Fitting a helical minibinder to a VapC toxin

A protein surface that mixes hydrocarbon with polar groups sets a binder two tasks: to cover the nonpolar parts, and to supply partners for any polar groups it shields from water. The site considered here, on a type II toxin-antitoxin system VapC family toxin from an Actinomycetota bacterium, is such a surface. The binder is a 70-residue minibinder. All structures and binding effects described below are computed predictions, not measurements.

Target sequence: MKVFFDTSVLIAAFVNAHPRHSQCFPWILRVKRKEITGIISAHSLLESYSVLTSLPLSPRISSKLALSIIKENIISVFKIINYTENDYQKLLGDLAANELSGGSSYDGLLLHAAKKCNADKIITLNLNDFIRAAPELIKKMSLP

Starting binder sequence: QLRRLKRRFKKLLPKLDEHDKFQFELFFKQAEILEEELEEADEDGEEAEKLRKEFRMAVSKMEKILKKVE

A model of the two together, with the target as the first chain:
Amino acid sequence: MKVFFDTSVLIAAFVNAHPRHSQCFPWILRVKRKEITGIISAHSLLESYSVLTSLPLSPRISSKLALSIIKENIISVFKIINYTENDYQKLLGDLAANELSGGSSYDGLLLHAAKKCNADKIITLNLNDFIRAAPELIKKMSLP
Amino acid sequence: QLRRLKRRFKKLLPKLDEHDKFQFELFFKQAEILEEELEEADEDGEEAEKLRKEFRMAVSKMEKILKKVE
Repeated sequence: MKVFFDTSVLIAAFVNAHPRHSQCFPWILRVKRKEITGIISAHSLLESYSVLTSLPLSPRISSKLALSIIKENIISVFKIINYTENDYQKLLGDLAANELSGGSSYDGLLLHAAKKCNADKIITLNLNDFIRAAPELIKKMSLP
Repeated sequence: QLRRLKRRFKKLLPKLDEHDKFQFELFFKQAEILEEELEEADEDGEEAEKLRKEFRMAVSKMEKILKKVE
């Protein structure tokens, strides 16, 4: 089974204090155990780094630790979907057609990757936002 | 201090669930990074004091995990 992960699920899984940690952490274990094929957008690598290093935690997650978390728990175990110029051209057309603007365009970016890899399941903590960005994929979408 | 924590972790490993193993290893790596940064910081500086506080927090988190099963 191919499962596409929103960045929100990754962040929650790595941050014990996150309100949804207990729902998200088991999904990371299933990927590590090869029980499922975990898939992400390449954009989620940078987004995860940005969020992890900015969270007001005690102790804080340093740049070095964030990189280590990403390398050991994402890059080494997930399939990563990259984007071409043509992918962006299609994405921009879809965003305009669906009237997705501002920050919502990045939900569209992630969901373009989910379509590209033909994921069986899409998990996100922002379900309503994902449904709005790609309503044709609603039957594949769920909370973790 | 970190060496002793790691030995306790290995001894208690059969009693720890996968979540607590992950959290311990995360805090341990964080503590190692902080220890390395402290070696390069001005010992009497504000930066060194911040790093020591964060190091104590990471150690406290690890101690709490281990005490759950001791």

The binder's second helix makes most of the starting interface. Its F22 lies against target F14, F25 and N73, and its L26 against target L65 and I69, while the third helix reaches target P59 in a loop. Every replacement is made in the binder, on the running best, which at first is the starting design.

When you put E to D at position 18 and E to M at position 36 into the binder, predicted affinity holds about level. The shorter D18 still touches target L29 and gains a salt bridge to target R33. Binder E36 only grazes target K64, and M36 finds no lasting partner. Neither replacement is kept.

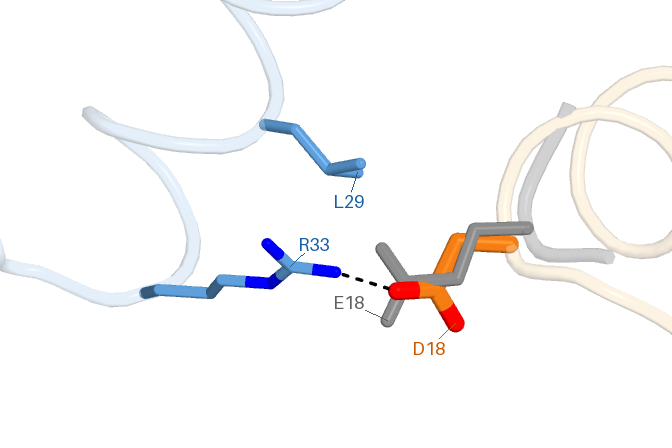
E to D at position 18 near target L29 and R33, with the old side chain gray, the new one orange and target residues blue. These views use one predicted model apiece and draw its polar contacts as dashes; the text counts only contacts that most of the models share.

The variant with E to F at position 18, F to H at position 22 and I to F at position 33, modelled with the target, is seemingly a far weaker binder and is dropped. The original residues cover target L29, the F14 and F25 rings, and K64 and L65, respectively. Disturbed packing is plausible, but the variant cannot be placed reliably, and no single replacement can be blamed.

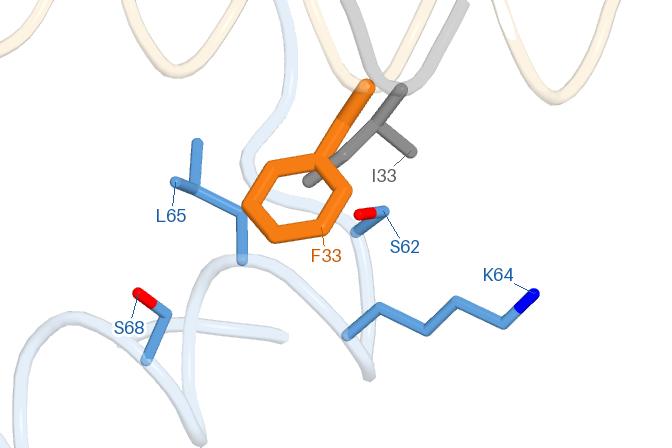
I to F at position 33, with target S62, K64, L65 and S68.

In silico, the affinity of the design with E to I at position 18 and E to M at position 54 declines sharply relative to the running best. The glutamates rest on target L29 and P59, nonpolar partners that might seem to suit the new residues. With no dependable model of the complex, the loss goes unexplained. Both glutamates stay.

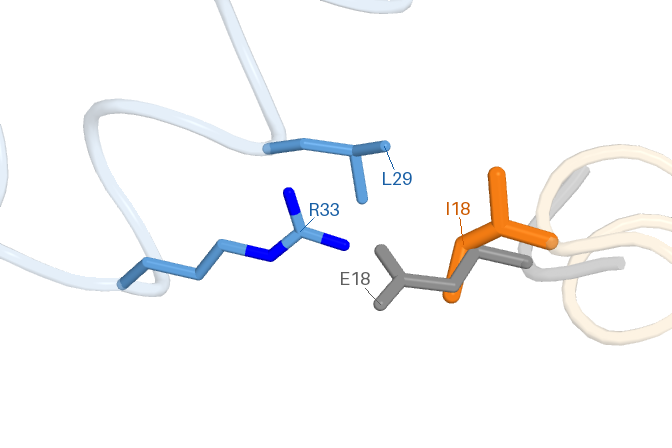
E to I at position 18, with target L29 and R33.

Predicted binding by the variant with E to D at position 18, K to R at position 29 and Q to F at position 30 trails the running best by a wide margin. Binder K29 bonds to target S68 and E72, and binder Q30 to the backbone of target R60. Phenylalanine's side chain cannot make that hydrogen bond, a possible cause, though the new geometry is uncertain. The design is set aside.

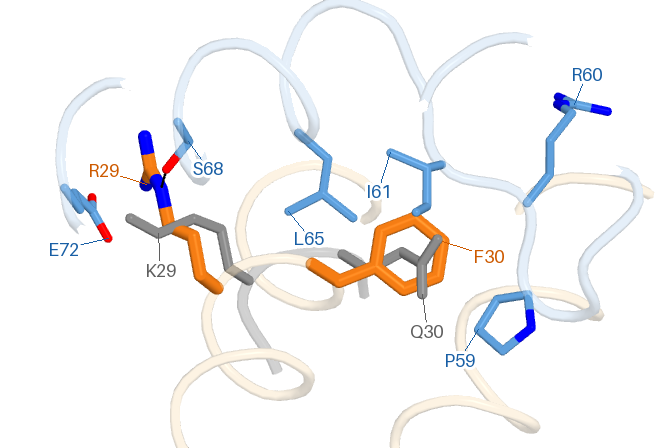
Q to F at position 30 and K to R at position 29, with target R60, L65, S68 and E72.

The sequence containing only K to F at position 29 is predicted to bind far more loosely, so K29 stays. Lysine lays its carbon chain on target L65, hydrogen bonds to S68 and pairs with the charge of E72. No trustworthy structure emerges for the variant, but a bulky ring without a polar tip seems ill suited here.

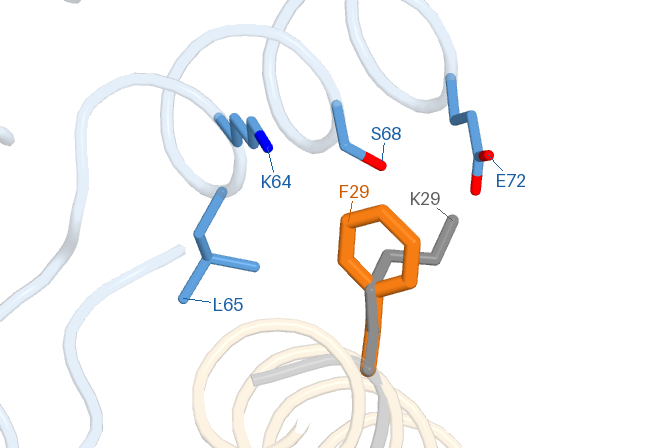
K to F at position 29, with target K64, L65, S68 and E72.

When you put Q to N at position 30 into the binder, computed affinity rises. One methylene shorter, N30 gives up target P59 but keeps the contact with L65 and the hydrogen bond to the R60 backbone. Binder E54 now bonds to that backbone too. The shorter amide may let the target loop settle more comfortably. This design becomes the running best.

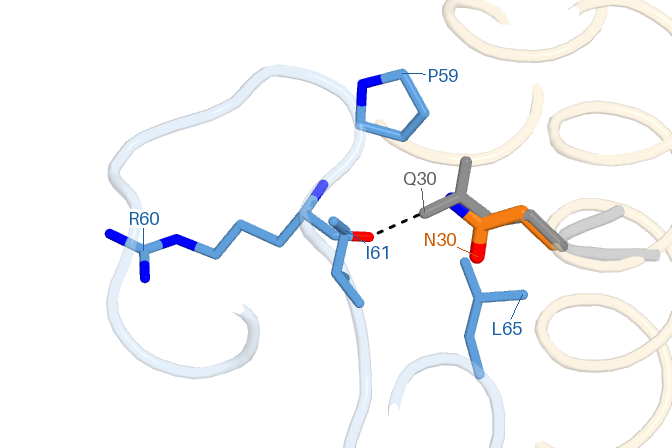
Q to N at position 30, with target P59, R60, I61 and L65.

Modelled in complex, the variant with H to M at position 19 and E to D at position 54 is seemingly a stronger binder, and both replacements carry forward. Binder H19 hydrogen bonds to target N16 and H21 and touches F25, whereas M19 lies against target S22 and F25. Binder D54 keeps target P59 but loses the backbone bond, and binder E18 gains a salt bridge to target R33. Flexible nonpolar packing may outweigh the lost bonds, though neither replacement is tested alone.

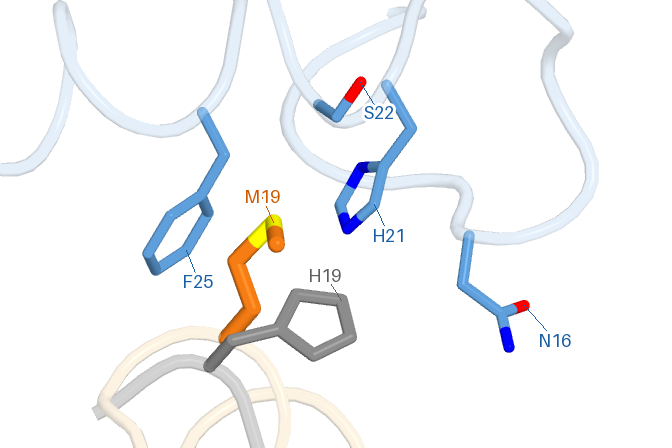
H to M at position 19, with target N16, H21, S22 and F25.

With D to E at position 54, A to L at position 58 and K to I at position 61, affinity declines steeply in silico. All the original residues border target P59, and binder K61 hydrogen bonds to the backbone of target S58. Crowding and the loss of that bond are possible causes, but the binder's placement is too uncertain to tell. None is kept.

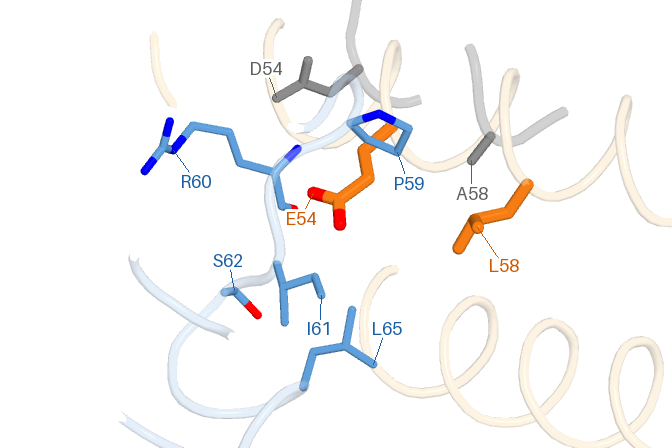
D to E at position 54 and A to L at position 58, with target P59, R60, I61, S62 and L65.

Predicted binding by the variant with K to E at position 29, E to S at position 37 and M to A at position 57 resembles that of the running best, which stands. Binder E29 faces the like charge of target E72 yet retains the L65 contact and S68 hydrogen bond. Binder A57 still meets target S58 and P59, and S37 has no stable partner. The salt bridge may be dispensable, unless other changes offset its loss.

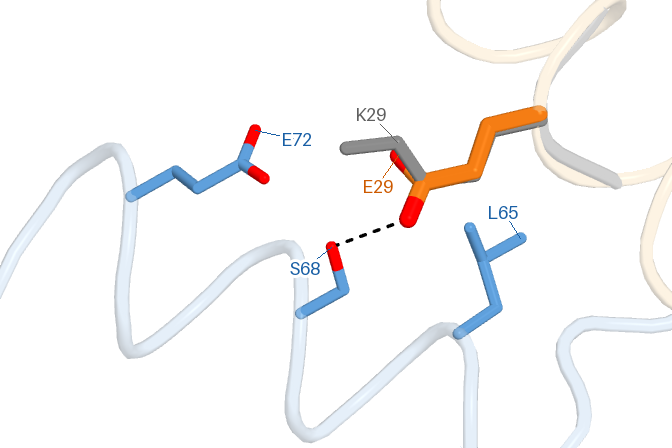
K to E at position 29, with target L65, S68 and E72.

The sequence containing E to R at position 25 is expected to bind about as tightly as before and is not adopted. Neither side chain engages the target steadily, which probably explains why the charge reversal matters little, even though binder L26 loses touch with target L65.

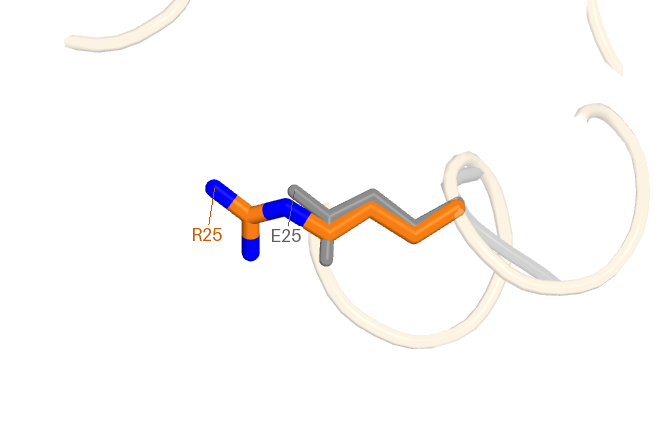
E to R at position 25, with no target residue near enough to draw.

When you put Q to N at position 23, D to E at position 42 and M to A at position 57 into the binder, predicted affinity rises. Binder Q23 merely rests on target N16, while N23 packs against and hydrogen bonds to both N16 and H21. Binder E42 makes no lasting contact, and A57 keeps target S58 and P59. Elsewhere, binder M19 and F27 gain contacts, while those to target R33 and N73 lapse. The new hydrogen bonds are a plausible but unisolated cause. All three replacements enter the running best.

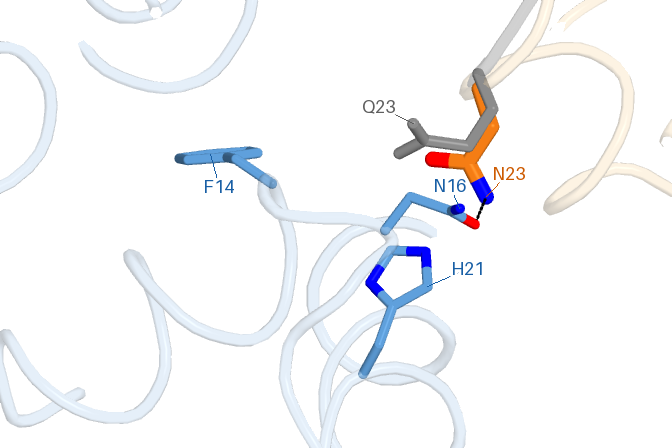
Q to N at position 23, with target F14, N16 and H21.

The variant with L to F at position 16, E to D at position 18 and N to Q at position 30 is seemingly a weaker binder when modelled, and is discarded. Binder F16 has no steady partner, D18 adds a salt bridge to target R33, and Q30 makes the same contacts as N30. These contacts do not explain the decline, although it agrees with the earlier preference for asparagine.

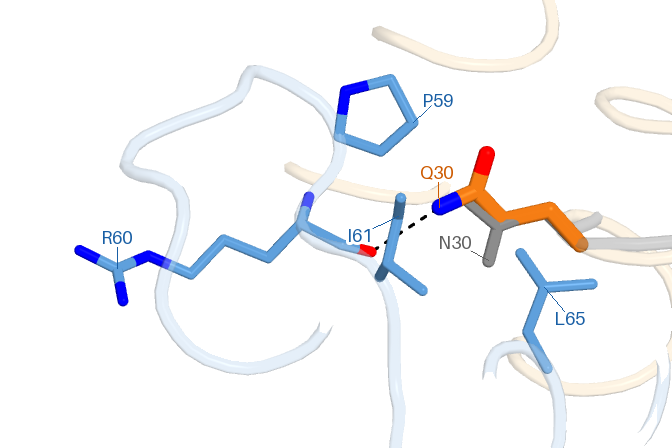
N to Q at position 30, with target P59, R60, I61 and L65.

In silico, the design with F to H at position 22, N to F at position 23 and D to N at position 54 falls far below the running best in affinity. Binder H22 still meets target F14 and F25, but with a more polar ring. Binder F23 spreads onto target F14 and V15 while forfeiting the hydrogen bonds to N16 and H21. Either change could outweigh the bond that binder N54 gains to the target R60 backbone. Nothing carries forward.

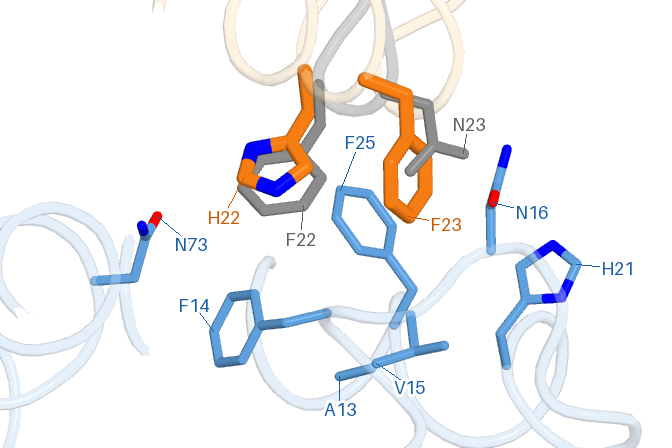
N to F at position 23 and F to H at position 22, with target F14, V15, N16, H21 and F25.

Computed binding by the variant with F to S at position 22, I to W at position 33 and A to Q at position 57 lags far behind the running best, and it is rejected. No reliable arrangement is found. By inference, serine is too small to cover target F14 and F25, while the larger residues may crowd target L65 and P59.

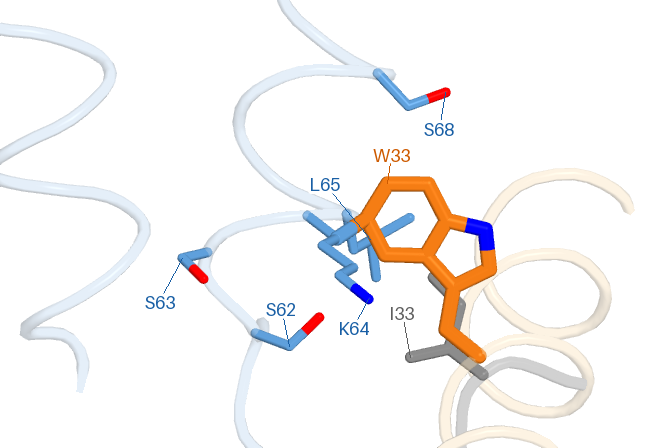
I to W at position 33, with target S62, K64, L65 and S68.

The sequence containing A to V at position 58 is predicted to bind more loosely, so A58 stays. Valine still touches target P59, but binder F27 and N30 lose that proline, and N30 loses its bond to the target R60 backbone. Contacts with target R33 and N73 return without making up the difference. The branched side chain probably nudges the loop away from the second helix.

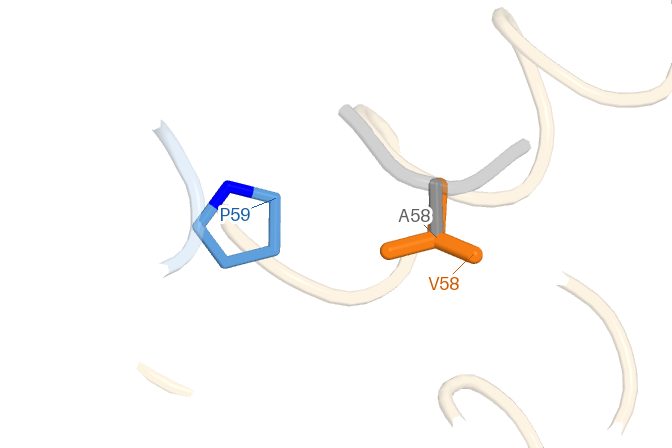
A to V at position 58, with target P59.

When you put E to R at position 18, F to L at position 27 and K to L at position 29 into the binder, predicted affinity falls greatly, and the running best stands. The variant's geometry is unresolved. Arginine might repel target R33, leucine may not span target N16 and P59 as binder F27 does, and position 29 loses its polar tip for target S68 and E72.

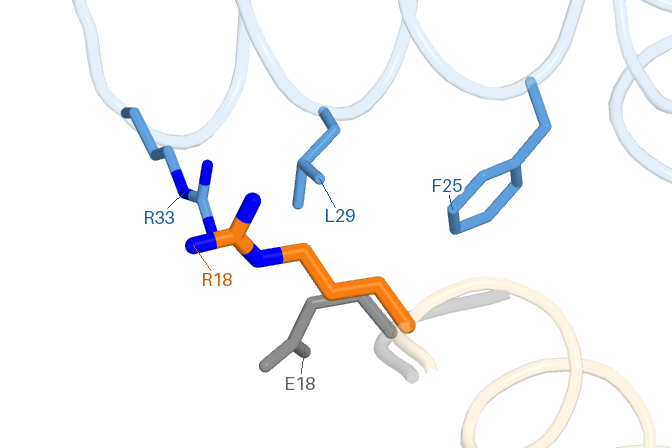
E to R at position 18, with the variant overlaid on the earlier design's pose beside target F25, L29 and R33.

The variant with Q to P at position 1 and E to K at position 49, modelled with the target, is seemingly no different as a binder. Neither position holds a lasting target contact before or after, consistent with the neutral result. Neither replacement is retained.

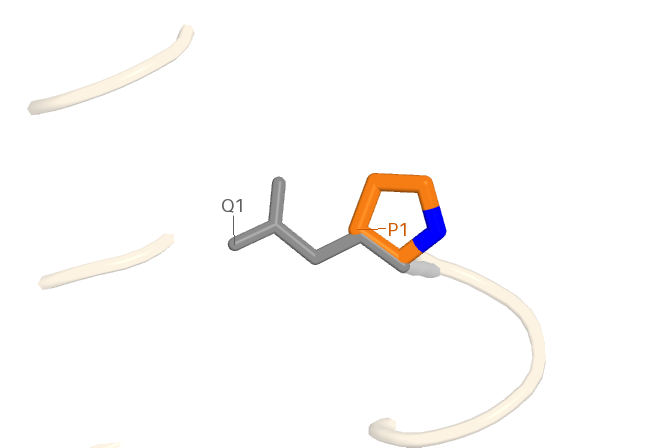
Q to P at position 1, with no target residue near enough to draw.

The best design overall carries M19, N23, N30, E42, D54 and A57. It is predicted to bind far better than the starting design, and its interface is modelled with confidence.

Final binder sequence: QLRRLKRRFKKLLPKLDEMDKFNFELFFKNAEILEEELEEAEEDGEEAEKLRKDFRAAVSKMEKILKKVE

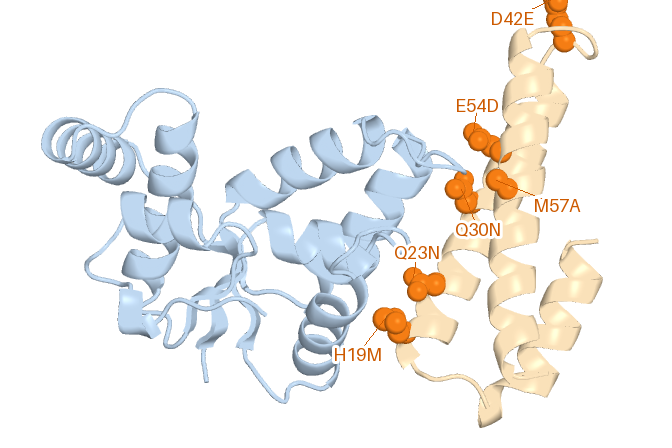
The final complex, with the target pale blue, the binder pale orange and side chains that differ from the start as orange spheres.

The predictions favor a second helix that presents nonpolar side chains to the target's helices: M19 and F22 against target F25 and its neighbors, and L26 and I33 around target L65. Among these they favor short amides, with binder N23 bonding to target N16 and H21, and binder N30 to the target R60 backbone. Only the gain from N30 is shown in isolation. Binder F27 bridges target N16 and P59, and position 29 appears to suit a flexible, polar-tipped residue such as lysine that reaches target S68. On the third helix, compact D54, A57 and A58 accommodate target P59.

The predictions argue directly against phenylalanine at binder position 29 and valine at 58. Less certainly, because the replacements come in groups, they argue against giving up binder F22 or placing aromatic rings at positions 23, 30 and 33. An added salt bridge to target R33 is no assurance of better predicted binding.